Student: This site looks chemically awkward. One part is a helix surface of small, greasy side chains, and beside it runs a strand where charged residues sit among greasy ones. A binder has to bury oil against the first and still answer the charges on the second. The target is ribonuclease P protein component 2 from an unclassified Candidatus Micrarchaeota, and the binder is a small protein of 89 residues. Here are the two chains I have.
Target sequence: MKPTMRFKQRYILFEVNGNENASLTEKEVRDFIFESLLSFFGEEGFARLAFKLISYDNNKKRGILRCERSIVGQFIASFALCGGIGGKNARIECLQTSGTIRKLASEVKKASSQAKP
Starting binder: SNNIISIYVRLIKLDGSNKPKKGGSVRAQIDLASEVARALLEAYPGYHIIMRLRGEKPVSDSEIDRIRRNHADDIKNGLVSFEVLPPEQ

In silico complex, binder last:
Amino acid sequence: MKPTMRFKQRYILFEVNGNENASLTEKEVRDFIFESLLSFFGEEGFARLAFKLISYDNNKKRGILRCERSIVGQFIASFALCGGIGGKNARIECLQTSGTIRKLASEVKKASSQAKP
Amino acid sequence: SNNIISIYVRLIKLDGSNKPKKGGSVRAQIDLASEVARALLEAYPGYHIIMRLRGEKPVSDSEIDRIRRNHADDIKNGLVSFEVLPPEQ
Repeated sequence: MKPTMRFKQRYILFEVNGNENASLTEKEVRDFIFESLLSFFGEEGFARLAFKLISYDNNKKRGILRCERSIVGQFIASFALCGGIGGKNARIECLQTSGTIRKLASEVKKASSQAKP
Repeated sequence: SNNIISIYVRLIKLDGSNKPKKGGSVRAQIDLASEVARALLEAYPGYHIIMRLRGEKPVSDSEIDRIRRNHADDIKNGLVSFEVLPPEQ
């Protein structure tokens, strides 16, 4: 039996940018992601989300999220609508999306741009 | 209540040093900005969405025209605008 192909996964490469990003912990970034999505989608919508933080390198300030392809724009909008992470001048910026993780995995390990003052 | 949502999108070049640059990372960032605009227009009917775009270099007229064409009806109806900011210093 062929599986249903209604919903495809999409991977989002993101970066934590801003002149106060160096002091952020992995927990603060993870909490911001969850809180931003909860705020945008509401409790009922959030409970139905099928997403995963695949990886996050706190030294490089880059990570990969996986979500359904149909809601990639809503994920990006969620992060853009919220204020700074942990009350700091630091924001999640989405750099690229891909249907495969391989295209994004090498970008997590590369040094990000220097934080701007 | 305030019926305006303003979104800032930083257009950056991804480090892909070993491949040809047809379309480039700036084009991918413009495509992401278009996806965000669509999501906001669907989620917040009746709001005016201001998409502010800024790159490390001036955004080309062709990229600006392309995103505006993709949203032509919503721009005409006053639901979205795309503002291009000067490059960062």

Tutor: One caution first: the structures and the binding outcomes we discuss are all computed estimates, and nobody has measured them. The helix surface includes the target's Ile76, Ala77, Ala80 and Leu81. The strand runs through its Arg91, Ile92, Glu93, Cys94 and Leu95. The starting design is our first current lead.

Student: The first mutant carries I7T and L14Y. Binder Ile7, on a strand, packs against target Ala80 and Leu81, while Leu14, in a loop, covers target Leu95. In which direction does the pair push predicted binding?

Tutor: Downward, so the starting design remains the current lead. Neither new side chain can be placed with confidence. Threonine is more polar than isoleucine, which may suit the greasy Ala80 and Leu81 less well, but the two substitutions can't be separated.

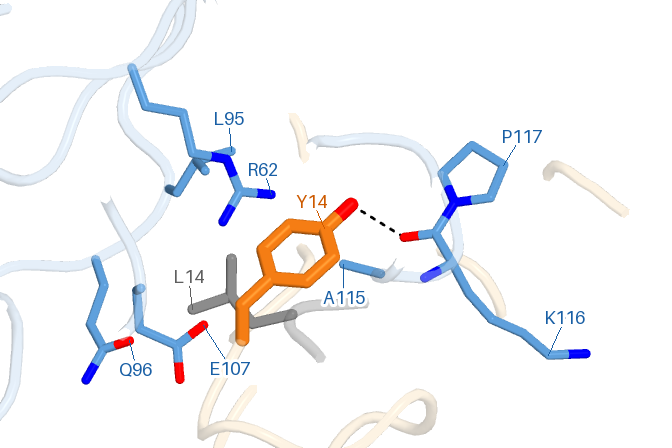
Close-up of L14Y near target residues Leu95, Gln96 and Glu107, with the old side chain in gray, the new one in orange and the target's residues in blue. Throughout, dashed lines are the polar contacts of just the one model drawn; the text counts only contacts that most of the models share.

Student: Next, R10E with L14K. Binder Arg10 forms salt bridges with target Glu15 and Glu93, and Leu14 still covers Leu95. Is this mutant predicted to be a stronger or weaker binder than the current lead?

Tutor: Weaker, and the lead is unchanged. The model gives no reliable position for either new residue. R10E probably hurts by setting a negative charge near two target glutamates, where attraction becomes repulsion. What L14K contributes is hidden by its partner.

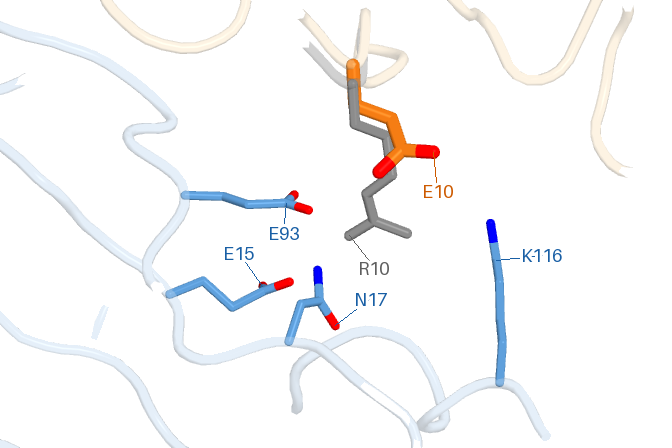
Close-up of R10E, laid onto the earlier design's pose, with target residues Glu15, Asn17 and Glu93.

Student: Then D15K plus Y44D. Binder Asp15 has no lasting contact with the target, and Tyr44, in a loop, only grazes target Phe40 and Leu81. With these two, would the binder be expected to hold the target more firmly?

Tutor: No, less firmly, and the starting design stays in front. Again the new side chains have no trustworthy placement. A likely factor is that aspartate brings a charge, and no ring, to the greasy pair Phe40 and Leu81.

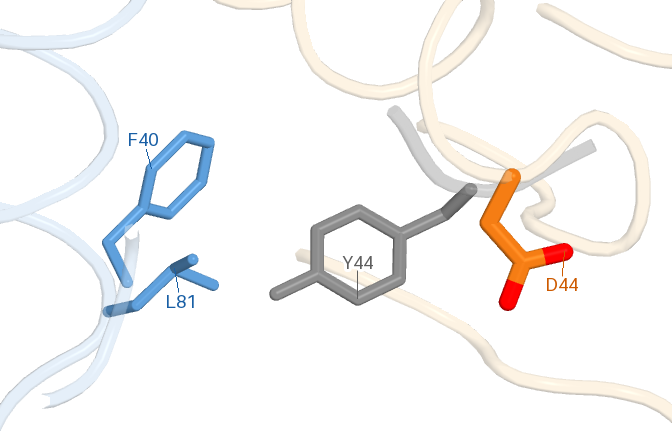
Close-up of Y44D, laid onto the earlier design's pose, with target residues Phe40 and Leu81.

Student: Now three at once: R10L, V36P and Y44W. Arg10 holds its salt bridges to Glu15 and Glu93, Val36 sits on a binder helix against target Ile76 and Ala77, and Tyr44 brushes Phe40 and Leu81. Which way does predicted binding go?

Tutor: Down, and the lead doesn't change. None of the three replacements settles into a dependable pose. Proline fits poorly within a helix, so V36P may disturb the surface facing Ile76 and Ala77, though the other two substitutions could share the blame.

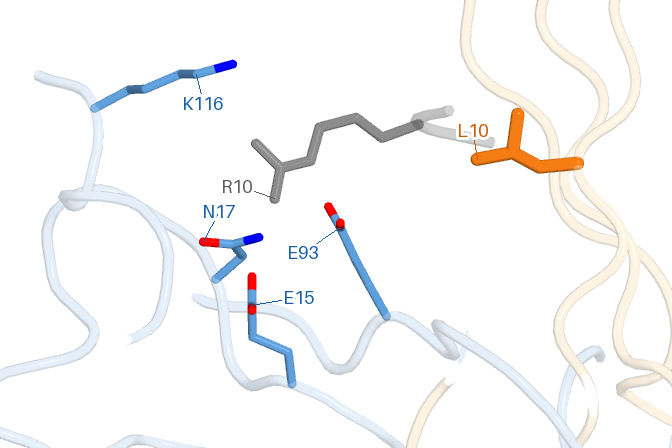
Close-up of R10L, laid onto the earlier design's pose, with target residues Glu15, Asn17 and Glu93.

Student: The next mutant has N2P, L14K and D61E. Binder Asn2 and Asp61 make no steady contact with the target, and Leu14 packs on Leu95. Stronger or weaker than the current lead?

Tutor: Stronger, by a large predicted margin, so this mutant becomes the current lead and all three substitutions carry forward. Oddly, none of the new residues holds a steady target contact, and Lys14 gives up Leu95. Instead the whole pose shifts. Binder Ile5 now packs on Leu81 and Tyr8 on Arg91 and Glu93, while binder Leu40 lets go of Leu81.

Student: So L14K sat in a losing pair earlier and sits in a winning trio here?

Tutor: Yes, so it isn't ruinous in itself. The contacts don't show which of the three deserves credit.

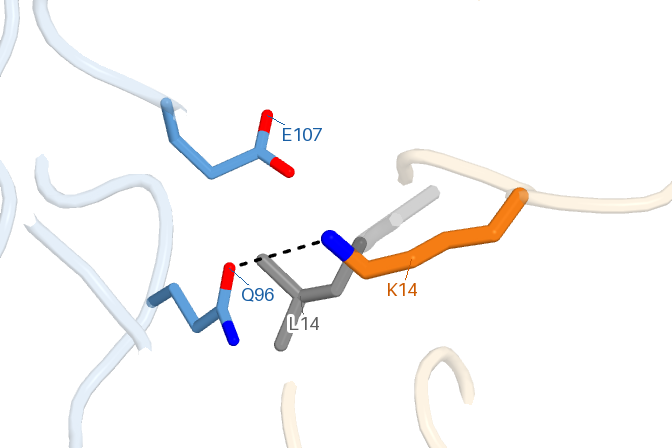
Close-up of L14K, with the old binder laid onto the new pose, near target residues Gln96 and Glu107.

Student: On this new lead, try V36L and E56Y. Val36 now packs on target Gly73, Ile76 and Ala77, and Glu56 touches nothing steadily. Would the binder be predicted to grip more firmly?

Tutor: No, far less firmly, and the lead stands. Neither new side chain is placed with confidence. Leucine branches one carbon further out than valine, so it may not fill the same space, but E56Y could matter too.

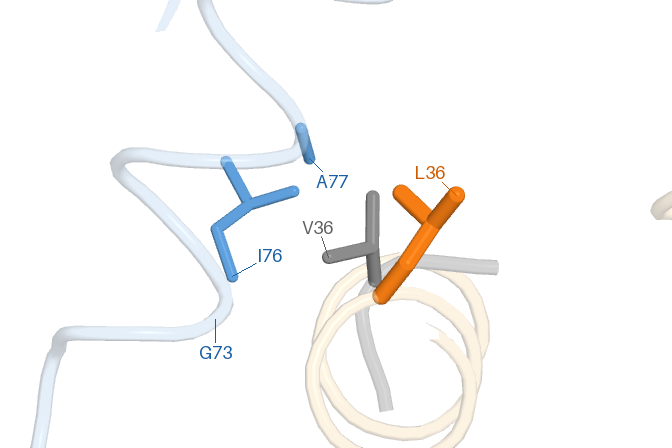
Close-up of V36L with target residues Gly73, Ile76 and Ala77.

Student: Next come Y8R and R10S. Tyr8 packs on target Arg91 and Glu93. Arg10 keeps its salt bridges to Glu15 and Glu93, also lies along Leu95, and has the like-charged Arg62 of the target nearby. Which direction is predicted?

Tutor: Steeply downward, and the lead is kept. The new residues have no reliable pose. Serine is short and uncharged, so it can't replace arginine's salt bridges. That is a plausible cost, though Y8R changes a contact residue as well.

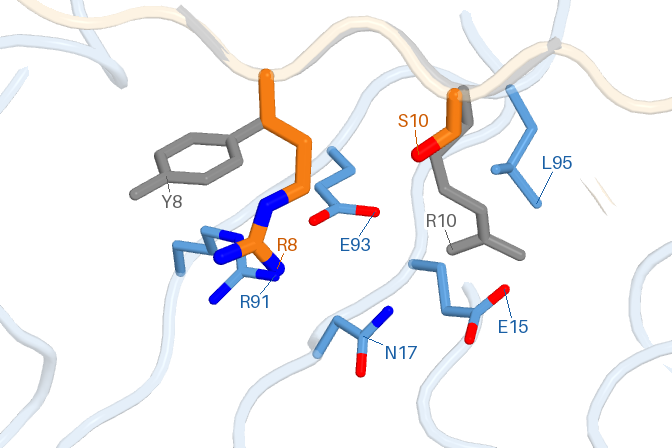
Close-up of R10S and Y8R, laid onto the earlier design's pose, with target residues Glu15, Arg91, Glu93 and Leu95.

Student: What about a gentler change at that arginine: R10K, with K14S and L32I? Arg10 has the contacts you just heard, Lys14 has none that last, and Leu32, on the helix, packs on target Ile76. Is the result a stronger or weaker predicted binder?

Tutor: Weaker, by a wide margin, so the lead holds. No confident placement emerges for any of the three. Lysine keeps the positive charge, so loss of charge can't be the explanation here. The contacts don't supply another.

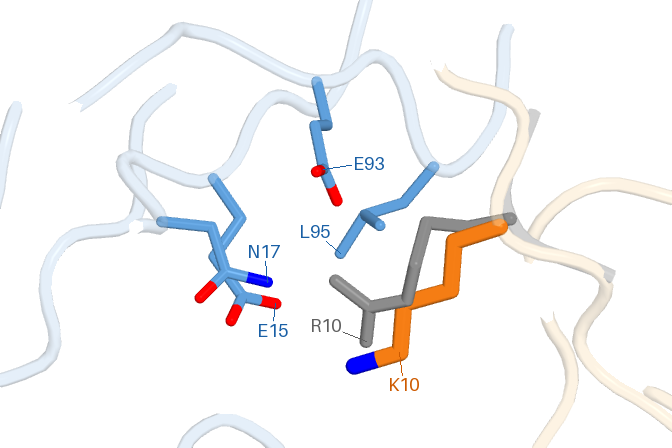
Close-up of R10K, laid onto the earlier design's pose, with target residues Glu15, Asn17, Glu93 and Leu95.

Student: Another trio: S6A, Q29K and V36I. Ser6 just grazes target Ala80, Gln29 has no steady partner, and Val36 packs on Gly73, Ile76 and Ala77. Would these be expected to tighten the hold?

Tutor: No, they are predicted to loosen it badly, and the lead remains. The modelled positions of the new residues can't be trusted, so nothing in the contacts says which substitution is responsible.

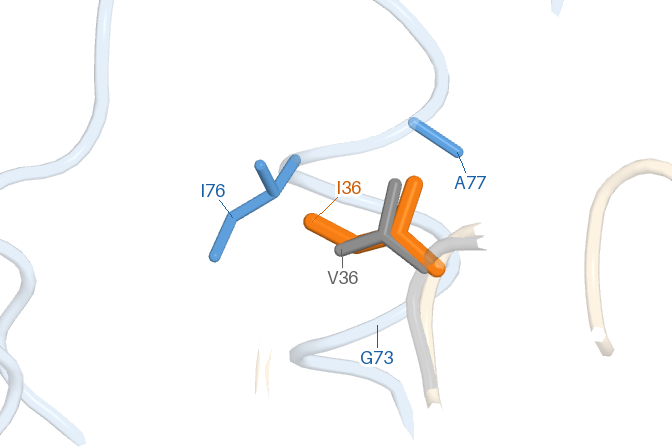
Close-up of V36I, laid onto the earlier design's pose, with target residues Gly73, Ile76 and Ala77.

Student: Now Y8E with Y44F. Tyr8 packs on Arg91 and Glu93, and Tyr44 now packs properly on Phe40 and Leu81. Which way does this mutant move predicted binding?

Tutor: Sharply down, with no change of lead. Neither replacement gets a confident pose. Phe44 would keep its aromatic ring, whereas Glu8 loses one and adds a negative charge near Glu93, so Y8E looks the likelier problem. That is only an inference.

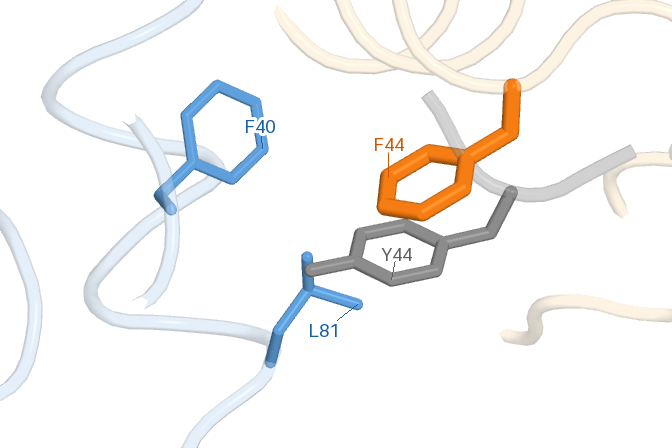
Close-up of Y44F with target residues Phe40 and Leu81.

Student: The next pair is Q29P and V36I. Gln29 has no steady contact, and Val36 has its usual three: Gly73, Ile76 and Ala77. Stronger or weaker than the current lead?

Tutor: Stronger, again by a large predicted margin. This mutant takes over as the current lead, carrying both substitutions. Pro29 now packs on target Cys94, and Ile36 keeps Ile76 and Ala77 but not Gly73. The pose shifts as well: binder Ile4 gains Glu93 and Leu95, and Ser25 gains a backbone-to-backbone hydrogen bond with Ala80. In exchange, Ile5 leaves Leu81, and Tyr8 leaves Arg91 and Glu93.

Student: But V36I was in a losing trio a moment ago.

Tutor: It was, so its company matters. Proline's nonpolar surface may suit Cys94, but the pair shares the credit.

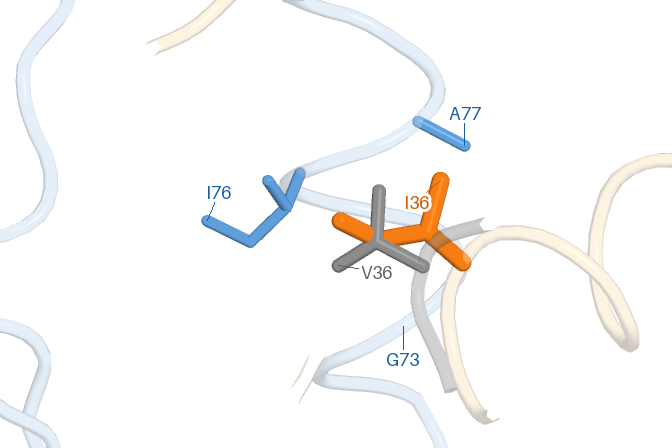
Close-up of V36I with target residues Gly73, Ile76 and Ala77.

Student: From this lead, take G23W, I36M and A39L. Gly23 skims target Ala80, Leu81 and Cys82, Ile36 packs on Ile76 and Ala77, and Ala39 packs on Gln74. Would the binder be predicted to hold tighter?

Tutor: No, much less tightly, and the lead is unchanged. All three new side chains lack a dependable pose. Tryptophan is the bulkiest side chain and glycine has none, so crowding at position 23 is a reasonable guess, with A39L possibly adding to it.

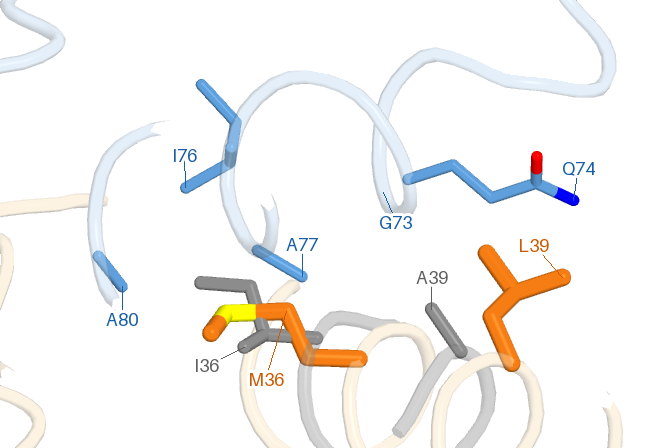
Close-up of I36M and A39L with target residues Gly73, Gln74, Ile76, Ala77 and Ala80.

Student: Here are three mild ones: V26L, E35D and L40M. Val26, on a strand, packs on Ile76, Ala80 and Ile92. Glu35 lightly touches Val72 and Gly73, and binder Leu40 packs on Ala77 and Leu81. Which direction?

Tutor: Strongly downward by prediction, so the lead stays. This time the model does place them. Leu26 keeps Ile76 and Ala80 but loses Ile92, Asp35 grazes only Gly73, and Met40 keeps both partners. Pro29 even gains Leu95. Leucine's different shape may cost the Ile92 contact, yet such small losses don't account for so large a drop.

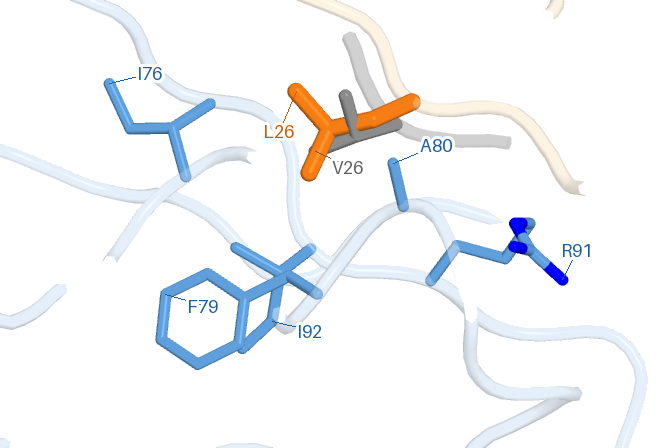
Close-up of V26L with target residues Ile76, Ala80 and Ile92.

Student: Then A28E, L32I and A43L. Ala28 has slight contact with Ile76 and Cys94, Leu32 brushes Val72, Ile76, Cys94 and Thr97, and Ala43 packs on target Phe40. Stronger or weaker?

Tutor: Far weaker, as predicted, and the lead is retained. No new residue is confidently placed. A28E brings a charged side chain to greasy Ile76, which is a likely cost, but the other two can't be cleared.

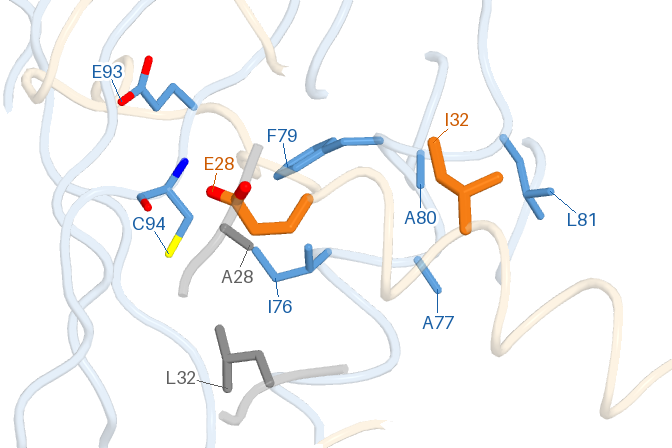
Close-up of L32I and A28E, laid onto the earlier design's pose, with target residues Ile76, Ala77, Ala80 and Cys94.

Student: Next, V9Y and G23V. Val9 lightly touches Ala80 and Leu81, and Gly23 skims Ala80, Leu81 and Cys82. Would the grip be expected to firm up?

Tutor: No, it is predicted to weaken greatly, and the lead holds. Tyr9 does pack on Ala80 and Leu81, and Pro29 gains Leu95. But Val23 now only grazes Leu81, and contacts vanish elsewhere: Ile4 with Glu93, Ile36 with Ala77, and binder Leu40 with Leu81. The added bulk may push those neighbors out of place.

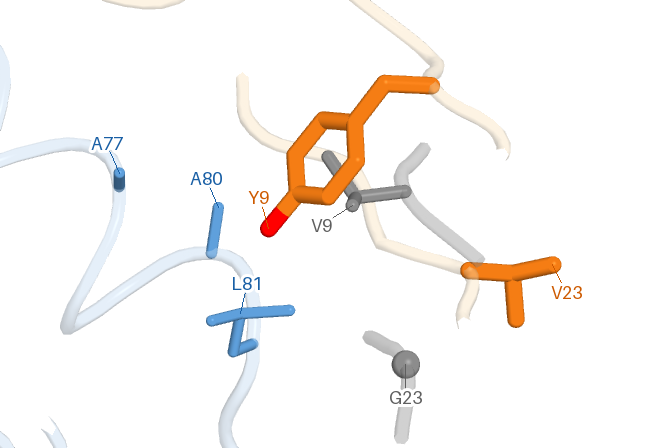
Close-up of V9Y and G23V with target residues Ala77, Ala80 and Leu81.

Student: And P2S, L32I and L40N? Pro2 barely reaches Leu95, Leu32 brushes the same four residues as before, and binder Leu40 packs on Ala77 and Leu81. Which way?

Tutor: Far downward in the predictions, and the lead is kept. Ser2 has no steady contact, Ile32 packs on Ile76, and the side chain of Glu35 gains a hydrogen bond to the backbone of Gly73. Asn40, however, only grazes Phe40, Ala77 and Leu81. A polar asparagine probably suits that greasy patch poorly.

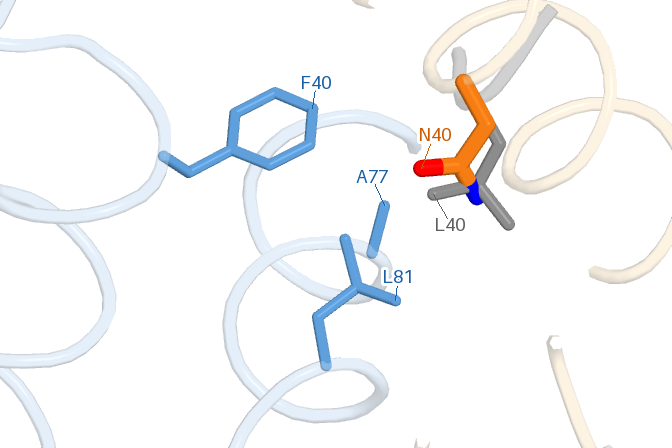
Close-up of L40N with target residues Phe40, Ala77 and Leu81.

Student: Where does that leave us?

Tutor: The best design overall is the Q29P and V36I mutant, which also carries N2P, L14K and D61E. It is predicted to bind far more strongly than the starting design, though whether it truly binds is unknown.
Final binder: SPNIISIYVRLIKKDGSNKPKKGGSVRAPIDLASEIARALLEAYPGYHIIMRLRGEKPVSESEIDRIRRNHADDIKNGLVSFEVLPPEQ

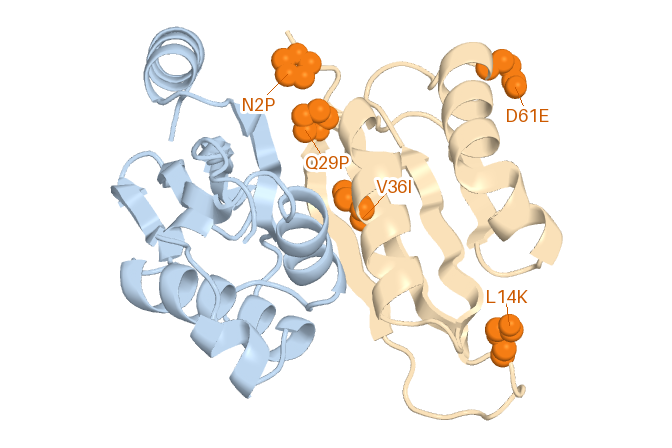
The whole final complex, with the target in pale blue, the binder in pale orange and the side chains that differ from the start as orange spheres.

Student: So what does this target want from a binder?

Tutor: On the helix surface, the predictions favor snug, greasy side chains. Val26, Ile36 and Leu40 of the binder cover Ile76, Ala77, Ala80 and Leu81. At position 36, valine and isoleucine appear in the leads, while leucine, methionine and proline appear only in losing mutants. At position 40, asparagine loses contact, and methionine keeps it but still sits in a losing trio. Nearby, Tyr44 and Ala43 pack on Phe40. Aspartate, tryptophan and phenylalanine at 44 all lost, always in company.

Along the strand, the final model favors charge and backbone pairing. Arg27 forms a salt bridge with Glu93, and its backbone hydrogen-bonds with Ile92 and Cys94. Ser6 and Ser25 hydrogen-bond to Arg91, Ile4 packs on Glu93 and Leu95, and Pro29 covers Cys94. Arg10 is worth keeping too, with some doubt: glutamate, leucine, serine and lysine there all lost, but never alone, and the final model shows no clear contact for it.

As for what to avoid, the predictions speak against bulk at Gly23 and probably at Ala39, and against a charge at Ala28. Since nearly every substitution arrived with others, treat these as leanings and test them one at a time.